Mutating a minibinder against a DUF6745 protein

The starting design is a 72-residue, three-helix minibinder set against a DUF6745 domain-containing protein from Mycobacterium avium.

Target sequence: MVCDTPAVLHVEAAAGQHRMHCETGPSVAWSDGWGLYTWHGTSVPRDLIETGWDVERIMAERNAEVRRCAIEKMGWDQFVLAAGLKLIDEADDPGNPGQILRLYDVPRKVLDWPVRVLVAHNATRERDGSRHTFGLTVPTDCRTAVSAAAWCFDLSEKEYRQLERAT

Starting binder sequence: DEELLFLLKEIIKEAAENNDYSAFFYFFDLFSMRYMAMKENGIKLSKKAKSAYKYARKLSRDVLIKMQKENQ

Predicted complex (target, then binder):
Amino acid sequence: MVCDTPAVLHVEAAAGQHRMHCETGPSVAWSDGWGLYTWHGTSVPRDLIETGWDVERIMAERNAEVRRCAIEKMGWDQFVLAAGLKLIDEADDPGNPGQILRLYDVPRKVLDWPVRVLVAHNATRERDGSRHTFGLTVPTDCRTAVSAAAWCFDLSEKEYRQLERAT
Amino acid sequence: DEELLFLLKEIIKEAAENNDYSAFFYFFDLFSMRYMAMKENGIKLSKKAKSAYKYARKLSRDVLIKMQKENQ
């Protein structure tokens, strides 16, 4: 059987490698409507890419790699709220003044190991003027939001707090 | 496996060099989550992988400091 040239091809490239990836549709598609759906090189179900999954569907997924892709697509900020994860601490973000850091506990069953997630804002505005919120995974021995932020960036808490006054 | 970690390290490095802070933090978290998940699941990580993780964390500090200076 001879396959036609794809009508759609989306790749990400770095360090001399190319990997199929598309967040909104097929990463490879042909004119007859057949397509492949990938998230950073991982083959995933079509509906994950095209509609996304709710928490119930994410937690029903038995393949841990696909489950992680689904959480990444939803975003940690939305996942922690929708899944009702326990808020451990909340504080002003010294690294991004005017923004809030929130530290959540993540049960083992979510990622197959116990972690916490720090939800923090991107300090730099995007092209549309918004500030993106993102999650950073941290060890469970991070007990405060600011200590988790400091740990993420290999700083002492004192050093992290000094960034608010960087001149 | 570790091949993905090394690729992500290079993506993170390029994002930092280009001052693409949005991409940097996205891929930094992806790298961190995968590294820690491998470690927690009992996968023995090579010296090269552990070094890559330390590099990425140190680089994130440099990126954060640079972002703060640009926001003043």

Every structure and binding effect here is computed, not measured.

Helix 2 supplies much of the interface. Its Phe25 lies against target Phe134 and Phe153, its Tyr26 hydrogen-bonds to target His40, and its far end rests on target Trp113. Helix 3 follows the target's Trp151 to Leu163 stretch, where binder Arg57 forms a salt bridge with target Asp154. Helix 1 makes limited contact around target Ala14 to Gln17. All mutations are in the binder, and each mutant is compared with the current lead, initially the starting design.

1. In terms of predicted binding, Ile65 to Phe is an improvement over the starting design. The isoleucine, on helix 3, has no lasting contact with the target, whereas the phenylalanine lies against target Leu163. The larger side chain probably reaches a hydrophobic surface that was out of range. This mutant becomes the current lead.

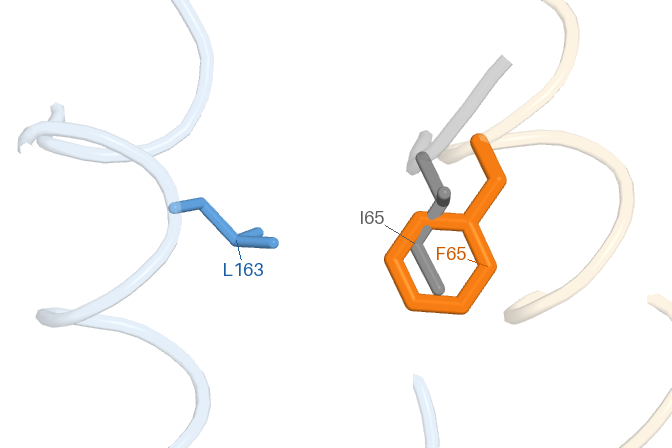
Ile65 to Phe beside target Leu163, with the old side chain gray, the new one orange and the target blue. Here and below, any dashes link polar atoms that lie close in one sampled model; the description keeps to bonds found in a majority of the models.

2. The Phe27 to His mutant, built from the current lead, is predicted to be the stronger binder. The phenylalanine on helix 2 only grazes target Glu12 and Arg19, and the histidine finds no regular partner, so local contacts do not explain the gain. Elsewhere, binder Tyr21 meets target Thr124, while binder Arg34 loses a salt bridge to target Glu65. His27 is carried forward.

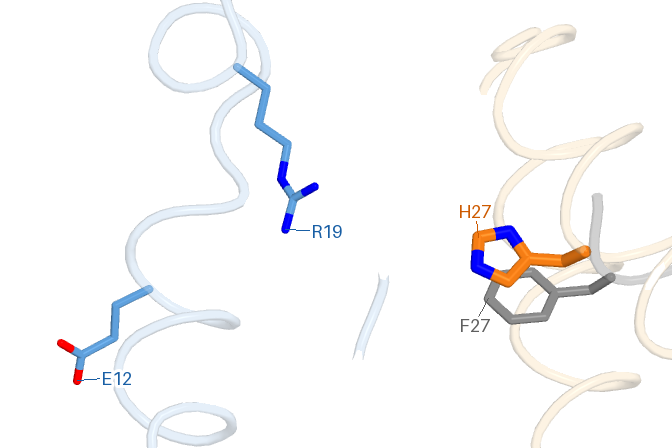
Phe27 to His, with target Glu12 and Arg19.

3. The mutant combining Asn41 to Pro, Met67 to Phe and Gln68 to Tyr seems, in prediction, to bind far less strongly than the current lead. Binder position 67 moves from target Ala123 to Phe134. Position 68 gives up target Leu163 and a hydrogen bond to the target's Gly95 backbone, settling on target Asn96. Position 41 holds no contact either way, though proline may disturb helix 2. The blame cannot be divided, and none is kept.

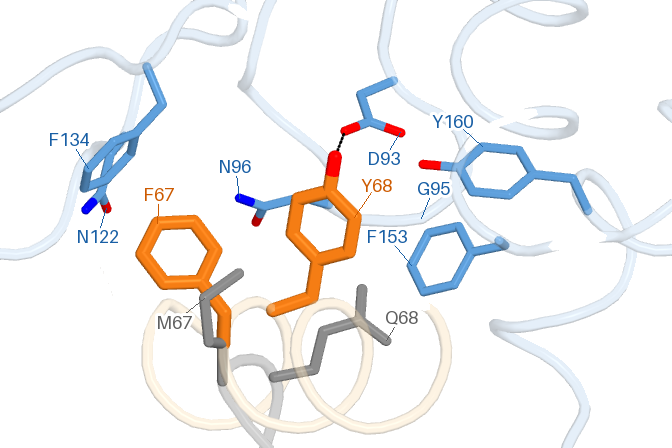
Gln68 to Tyr and Met67 to Phe near target Gly95, Asn96 and Phe134, with the old binder laid onto the new pose.

4. For predicted binding, Asp29 to Asn is neither a gain nor a loss. Removing the charge costs a salt bridge with target Arg68, but the amide hydrogen-bonds to the backbone of target Gly135 and Thr137 and stays against target Leu136. Unlike aspartate, asparagine can donate hydrogen bonds from its side chain, which may offset the loss. The current lead keeps Asp29.

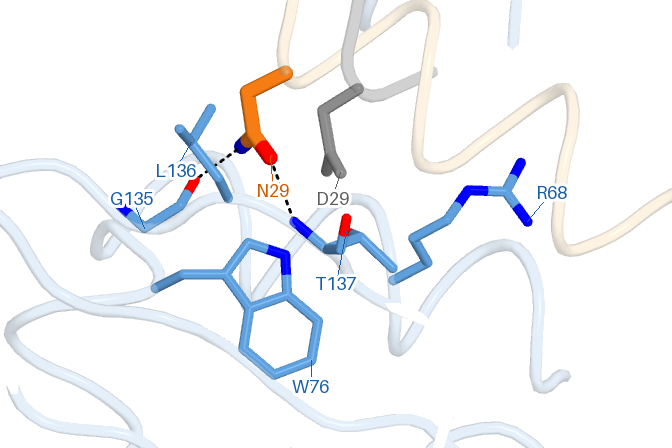
Asp29 to Asn among target Arg68, Gly135, Leu136 and Thr137.

5. Built with Ala37 to Leu, Glu40 to Ile and Glu70 to Leu, this mutant is modelled as the weaker binder. Binder positions 37 and 40 touch target Trp113 before and after, while position 70 loses a faint contact with target Thr124. The binder shifts, and its Phe25 leaves target Phe153. Extra bulk beside the tryptophan may be responsible, but no mutation is isolated. All are dropped.

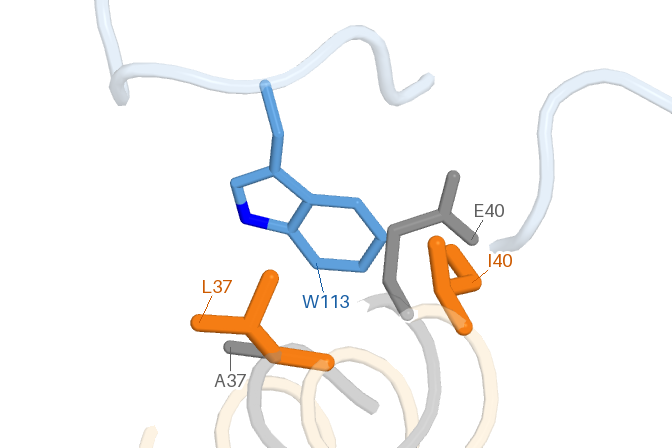
Glu40 to Ile and Ala37 to Leu beside target Trp113.

6. It seems from the prediction that Asp29 to Asn, Leu30 to Lys and Ser60 to Gln together give stronger binding than the current lead. Binder Asn29 forgoes the salt bridge with target Arg68 but still hydrogen-bonds to target Thr137. Lys30 lies against target Arg68, as the leucine did, and adds a salt bridge to target Glu65, using both its hydrocarbon stem and its charged tip. Gln60 keeps a hydrogen bond to the target's Cys152 backbone but leaves target Phe153. The binder shifts, and its Ser22 now hydrogen-bonds to target His40. This mutant alone cannot apportion the credit, and all three mutations enter the current lead.

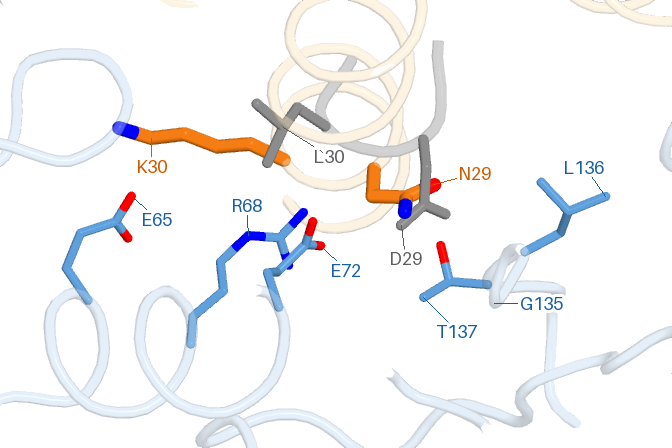
Asp29 to Asn and Leu30 to Lys, with target Glu65, Arg68 and Thr137.

7. In terms of computed binding, Ala37 to Ser is level with the current lead. Both side chains rest on target Trp113, suggesting that this spot tolerates a small residue with or without a hydroxyl. Ala37 stays.

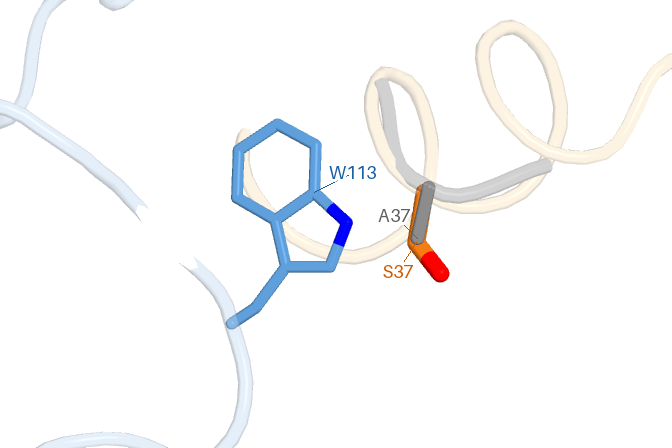
Ala37 to Ser beside target Trp113.

8. The Leu64 to Phe mutant is predicted to be much the weaker binder. The leucine nestles against target Leu136, Cys152 and Phe153, while the phenylalanine holds on to none of them. Binder Gln60 also loses its hydrogen bond to target Cys152. The rigid ring probably cannot fit where the branched leucine does, so hydrophobic character alone appears insufficient. Leu64 stays.

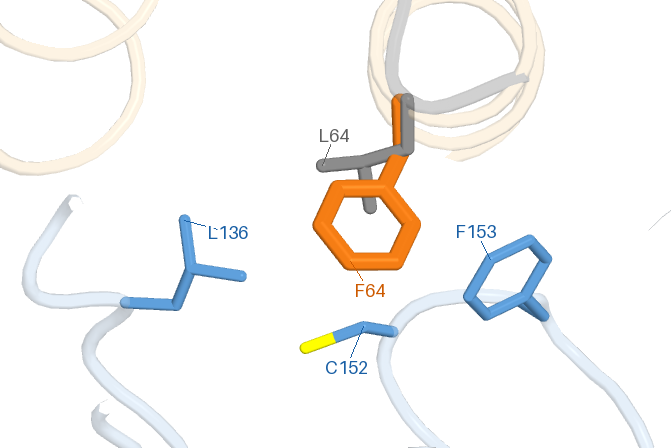
Leu64 to Phe, with target Leu136, Cys152 and Phe153.

9. The Tyr26 to Glu mutant appears, as modelled, to bind less strongly than the current lead. The tyrosine lies among target Trp39, His40, Arg68, Cys69 and Glu72, and its backbone hydrogen-bonds to that arginine. Glutamate loses these contacts and ends up near the like-charged target Glu23 as the binder shifts. Lost packing and repulsion probably both contribute, and the mutation is dropped.

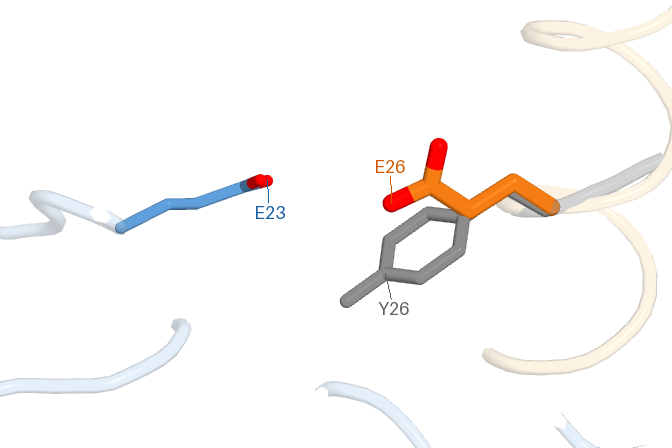
Tyr26 to Glu near target Glu23, with the old binder laid onto the new pose.

10. For predicted binding, Leu7 to Ile is neither a gain nor a loss. The leucine on helix 1 only brushes target Gln17, and the isoleucine makes no consistent contact, so there seems little at stake. The current lead is unchanged.

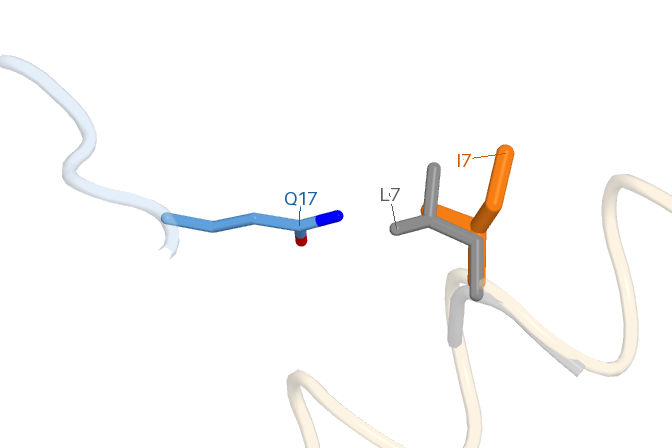
Leu7 to Ile, with target Gln17.

11. Made from the current lead, the Arg57 to Val mutant is expected to be the weaker binder. The arginine lies along target Trp151, hydrogen-bonds to its backbone and forms a salt bridge with target Asp154. Valine merely touches that aspartate. A short nonpolar side chain cannot replace either polar interaction, which likely explains the loss. Arg57 stays.

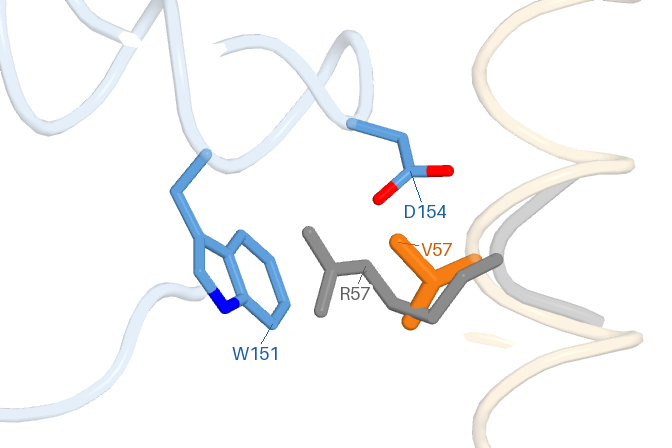
Arg57 to Val, with target Trp151 and Asp154.

12. It seems that Tyr26 to Asn, Tyr53 to Arg and Arg57 to Lys together make predicted binding far weaker. Binder Asn26 touches target His40 and hydrogen-bonds to target Glu72, but misses the ring's other partners. Position 53 skims target Trp151 either way. Lys57 keeps the contacts with that tryptophan yet, despite its charge, loses the salt bridge to target Asp154. The losses at positions 26 and 57 may add up, and nothing is kept.

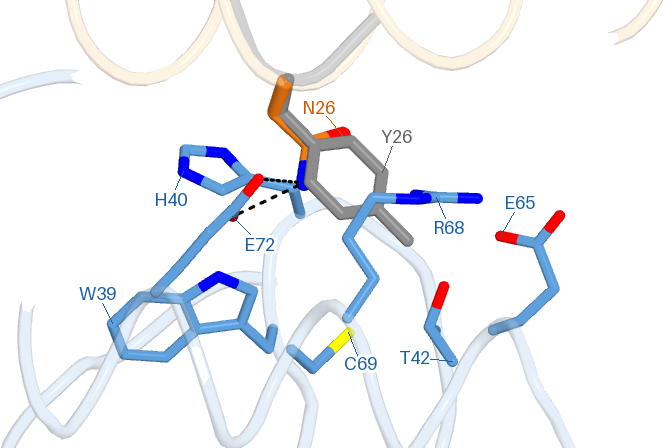
Tyr26 to Asn among target Trp39, His40, Arg68, Cys69 and Glu72.

13. In terms of predicted binding, combining His27 to Asn, Arg57 to Ile and Met67 to Val is a large step backward. In the current lead, His27 now hydrogen-bonds to target Glu12, a link that asparagine loses. Binder Ile57 touches target Trp151 and Asp154 without arginine's polar bonds, and position 67 trades target Phe134 for His132. The earlier valine at position 57 makes that site a suspect, though the others may contribute. All are dropped.

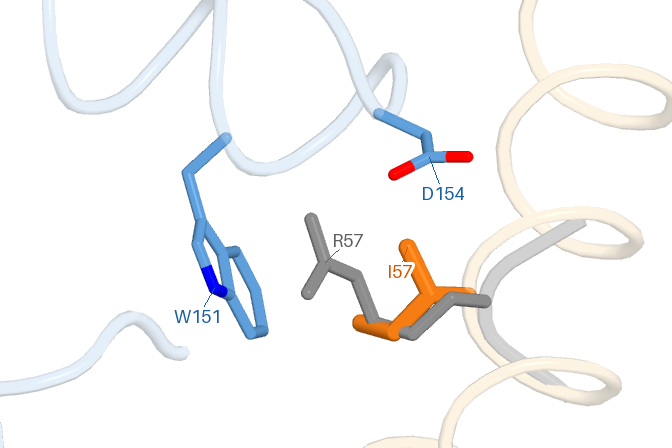
Arg57 to Ile, with target Trp151 and Asp154.

14. The mutant built with Ser22 to Tyr, Asn29 to Gln and Arg57 to Asp is computed to be by far the weaker binder. It docks differently: binder position 22 leaves target His40 for target Trp30, Asp32 and Trp34, position 29 leaves target Thr137 for target Leu36, and Asp57 has no stable partner. In the old pose, Asp57 would plausibly repel target Asp154, but so large a rearrangement obscures individual causes. The current lead stands.

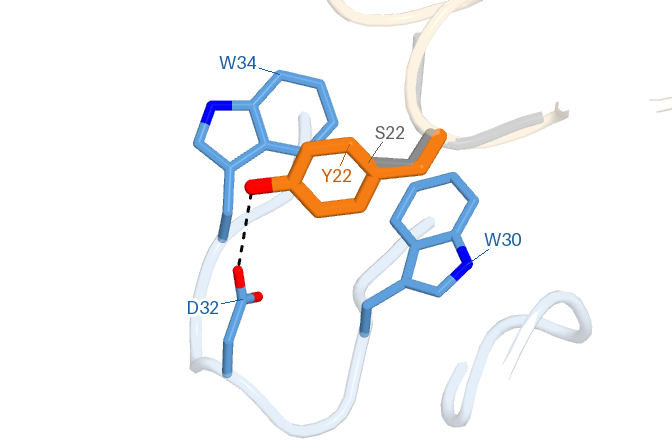
Ser22 to Tyr near target Trp30, Asp32 and Trp34, with the old binder laid onto the new pose.

15. The Tyr26 to Lys mutant seems, in the model, to bind less strongly than the current lead. Lysine forms a salt bridge with target Glu23, but the ring's contacts vanish and the binder shifts. Since both charges fare worse here, lost aromatic packing is a likelier common cause than repulsion. The lysine is not kept.

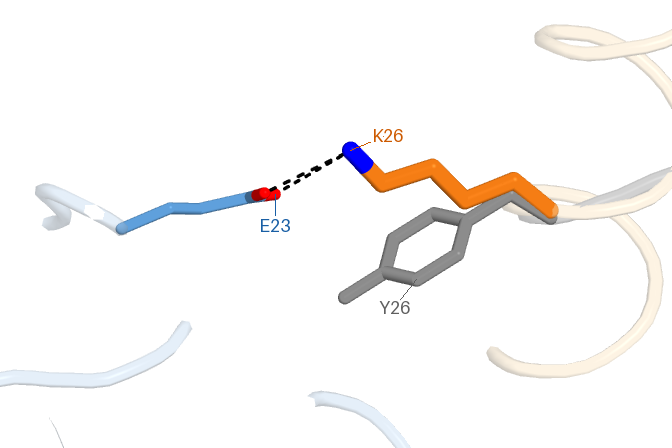
Tyr26 to Lys near target Glu23, with the old binder laid onto the new pose.

16. For computed binding, Asn71 to Ile is neither an advance nor a setback. Neither residue, at the end of helix 3, keeps in touch with the target, which probably explains the indifference. Asn71 stays.

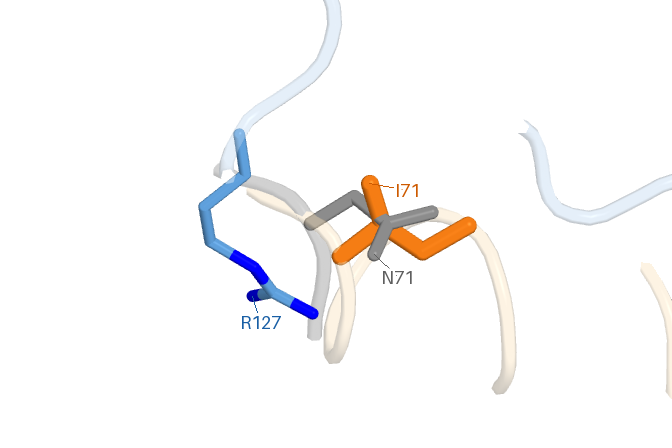
Asn71 to Ile, with target Arg127.

17. The Gln60 to Ser mutant, restoring the starting residue, is predicted to be a far weaker binder than the current lead. Serine still hydrogen-bonds to the target's Cys152 backbone and even touches target Phe153. However, the binder shifts, and its Ser22 loses the hydrogen bond to target His40 gained in mutant 6. This reversal shows that Gln60 matters in this setting, perhaps because its length lets it reach the same backbone from a more favorable pose. Gln60 stays.

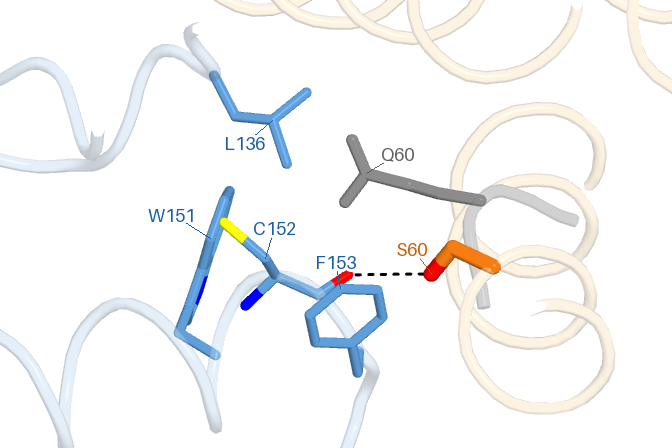
Gln60 to Ser, with target Leu136, Trp151, Cys152 and Phe153.

18. In terms of predicted binding, Ser32 to Lys is a step backward. The serine hardly reaches target Trp151, whereas lysine lies against it, hydrogen-bonds to its backbone and pairs with target Asp154. Yet binder Arg57 already serves those partners in the current lead. The binder shifts, breaking hydrogen bonds from its Glu14 to the target's Ala15 backbone and from its Ser22 to target His40. These distant losses may outweigh the local gains, and Ser32 stays.

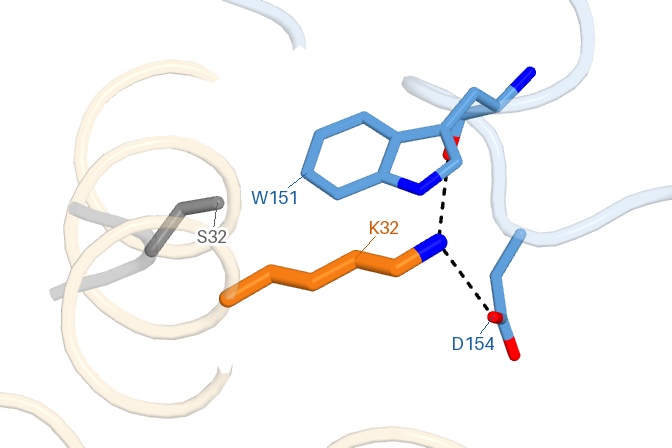
Ser32 to Lys, with target Trp151 and Asp154.

19. Built from the current lead, the Tyr26 to Phe mutant is predicted to be the stronger binder. The ring keeps the same target neighbors, and the backbone hydrogen bond to target Arg68 survives. Nearby, binder Asn29 gains a hydrogen bond to the target's Thr137 backbone. The tyrosine hydroxyl had no steady hydrogen bond to the target in this pose, so removing it may spare the cost of shielding a polar group from water. Phe26 is kept.

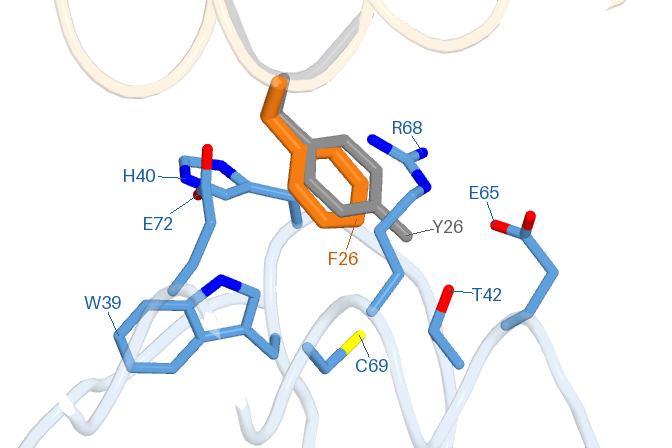
Tyr26 to Phe among target Trp39, His40, Arg68, Cys69 and Glu72.

Mutant 19 is the best design overall, carrying Tyr26 to Phe, Phe27 to His, Asp29 to Asn, Leu30 to Lys, Ser60 to Gln and Ile65 to Phe. It is predicted to bind far better than the start, and its interface is modelled with confidence.

Final binder sequence: DEELLFLLKEIIKEAAENNDYSAFFFHFNKFSMRYMAMKENGIKLSKKAKSAYKYARKLQRDVLFKMQKENQ

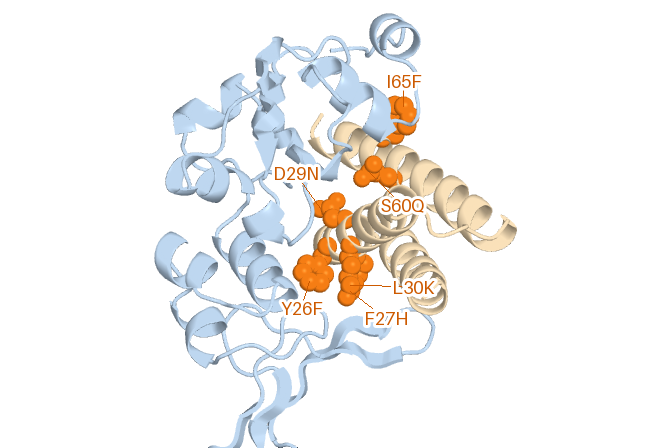
The whole final complex, with the target pale blue, the binder pale orange and side chains that differ from the start as orange spheres.

On helix 2, the predictions favor an aromatic ring at binder position 26, preferably phenylalanine, among target Trp39, His40, Arg68, Cys69 and Glu72. Histidine is preferred to phenylalanine at position 27, for unclear reasons. Binder Asn29 bonds to target Gly135 and Thr137, and binder Lys30 pairs with target Glu65, though neither is shown to help alone.

On helix 3, they favor arginine at binder position 57 for target Trp151 and Asp154, glutamine at 60 for the target's Cys152 backbone, leucine at 64 against target Cys152 and Phe153, and phenylalanine at 65 to reach target Leu163. The mutations tried singly at binder positions 7, 37 and 71 make little difference.

The predictions argue against a charge at binder position 26, a short nonpolar residue at 57, serine at 60, a bulky ring at 64 and lysine at 32. They favor side chains that suit the pose of the whole binder, since even a new salt bridge can come with weaker predicted binding when the rest of the interface slips.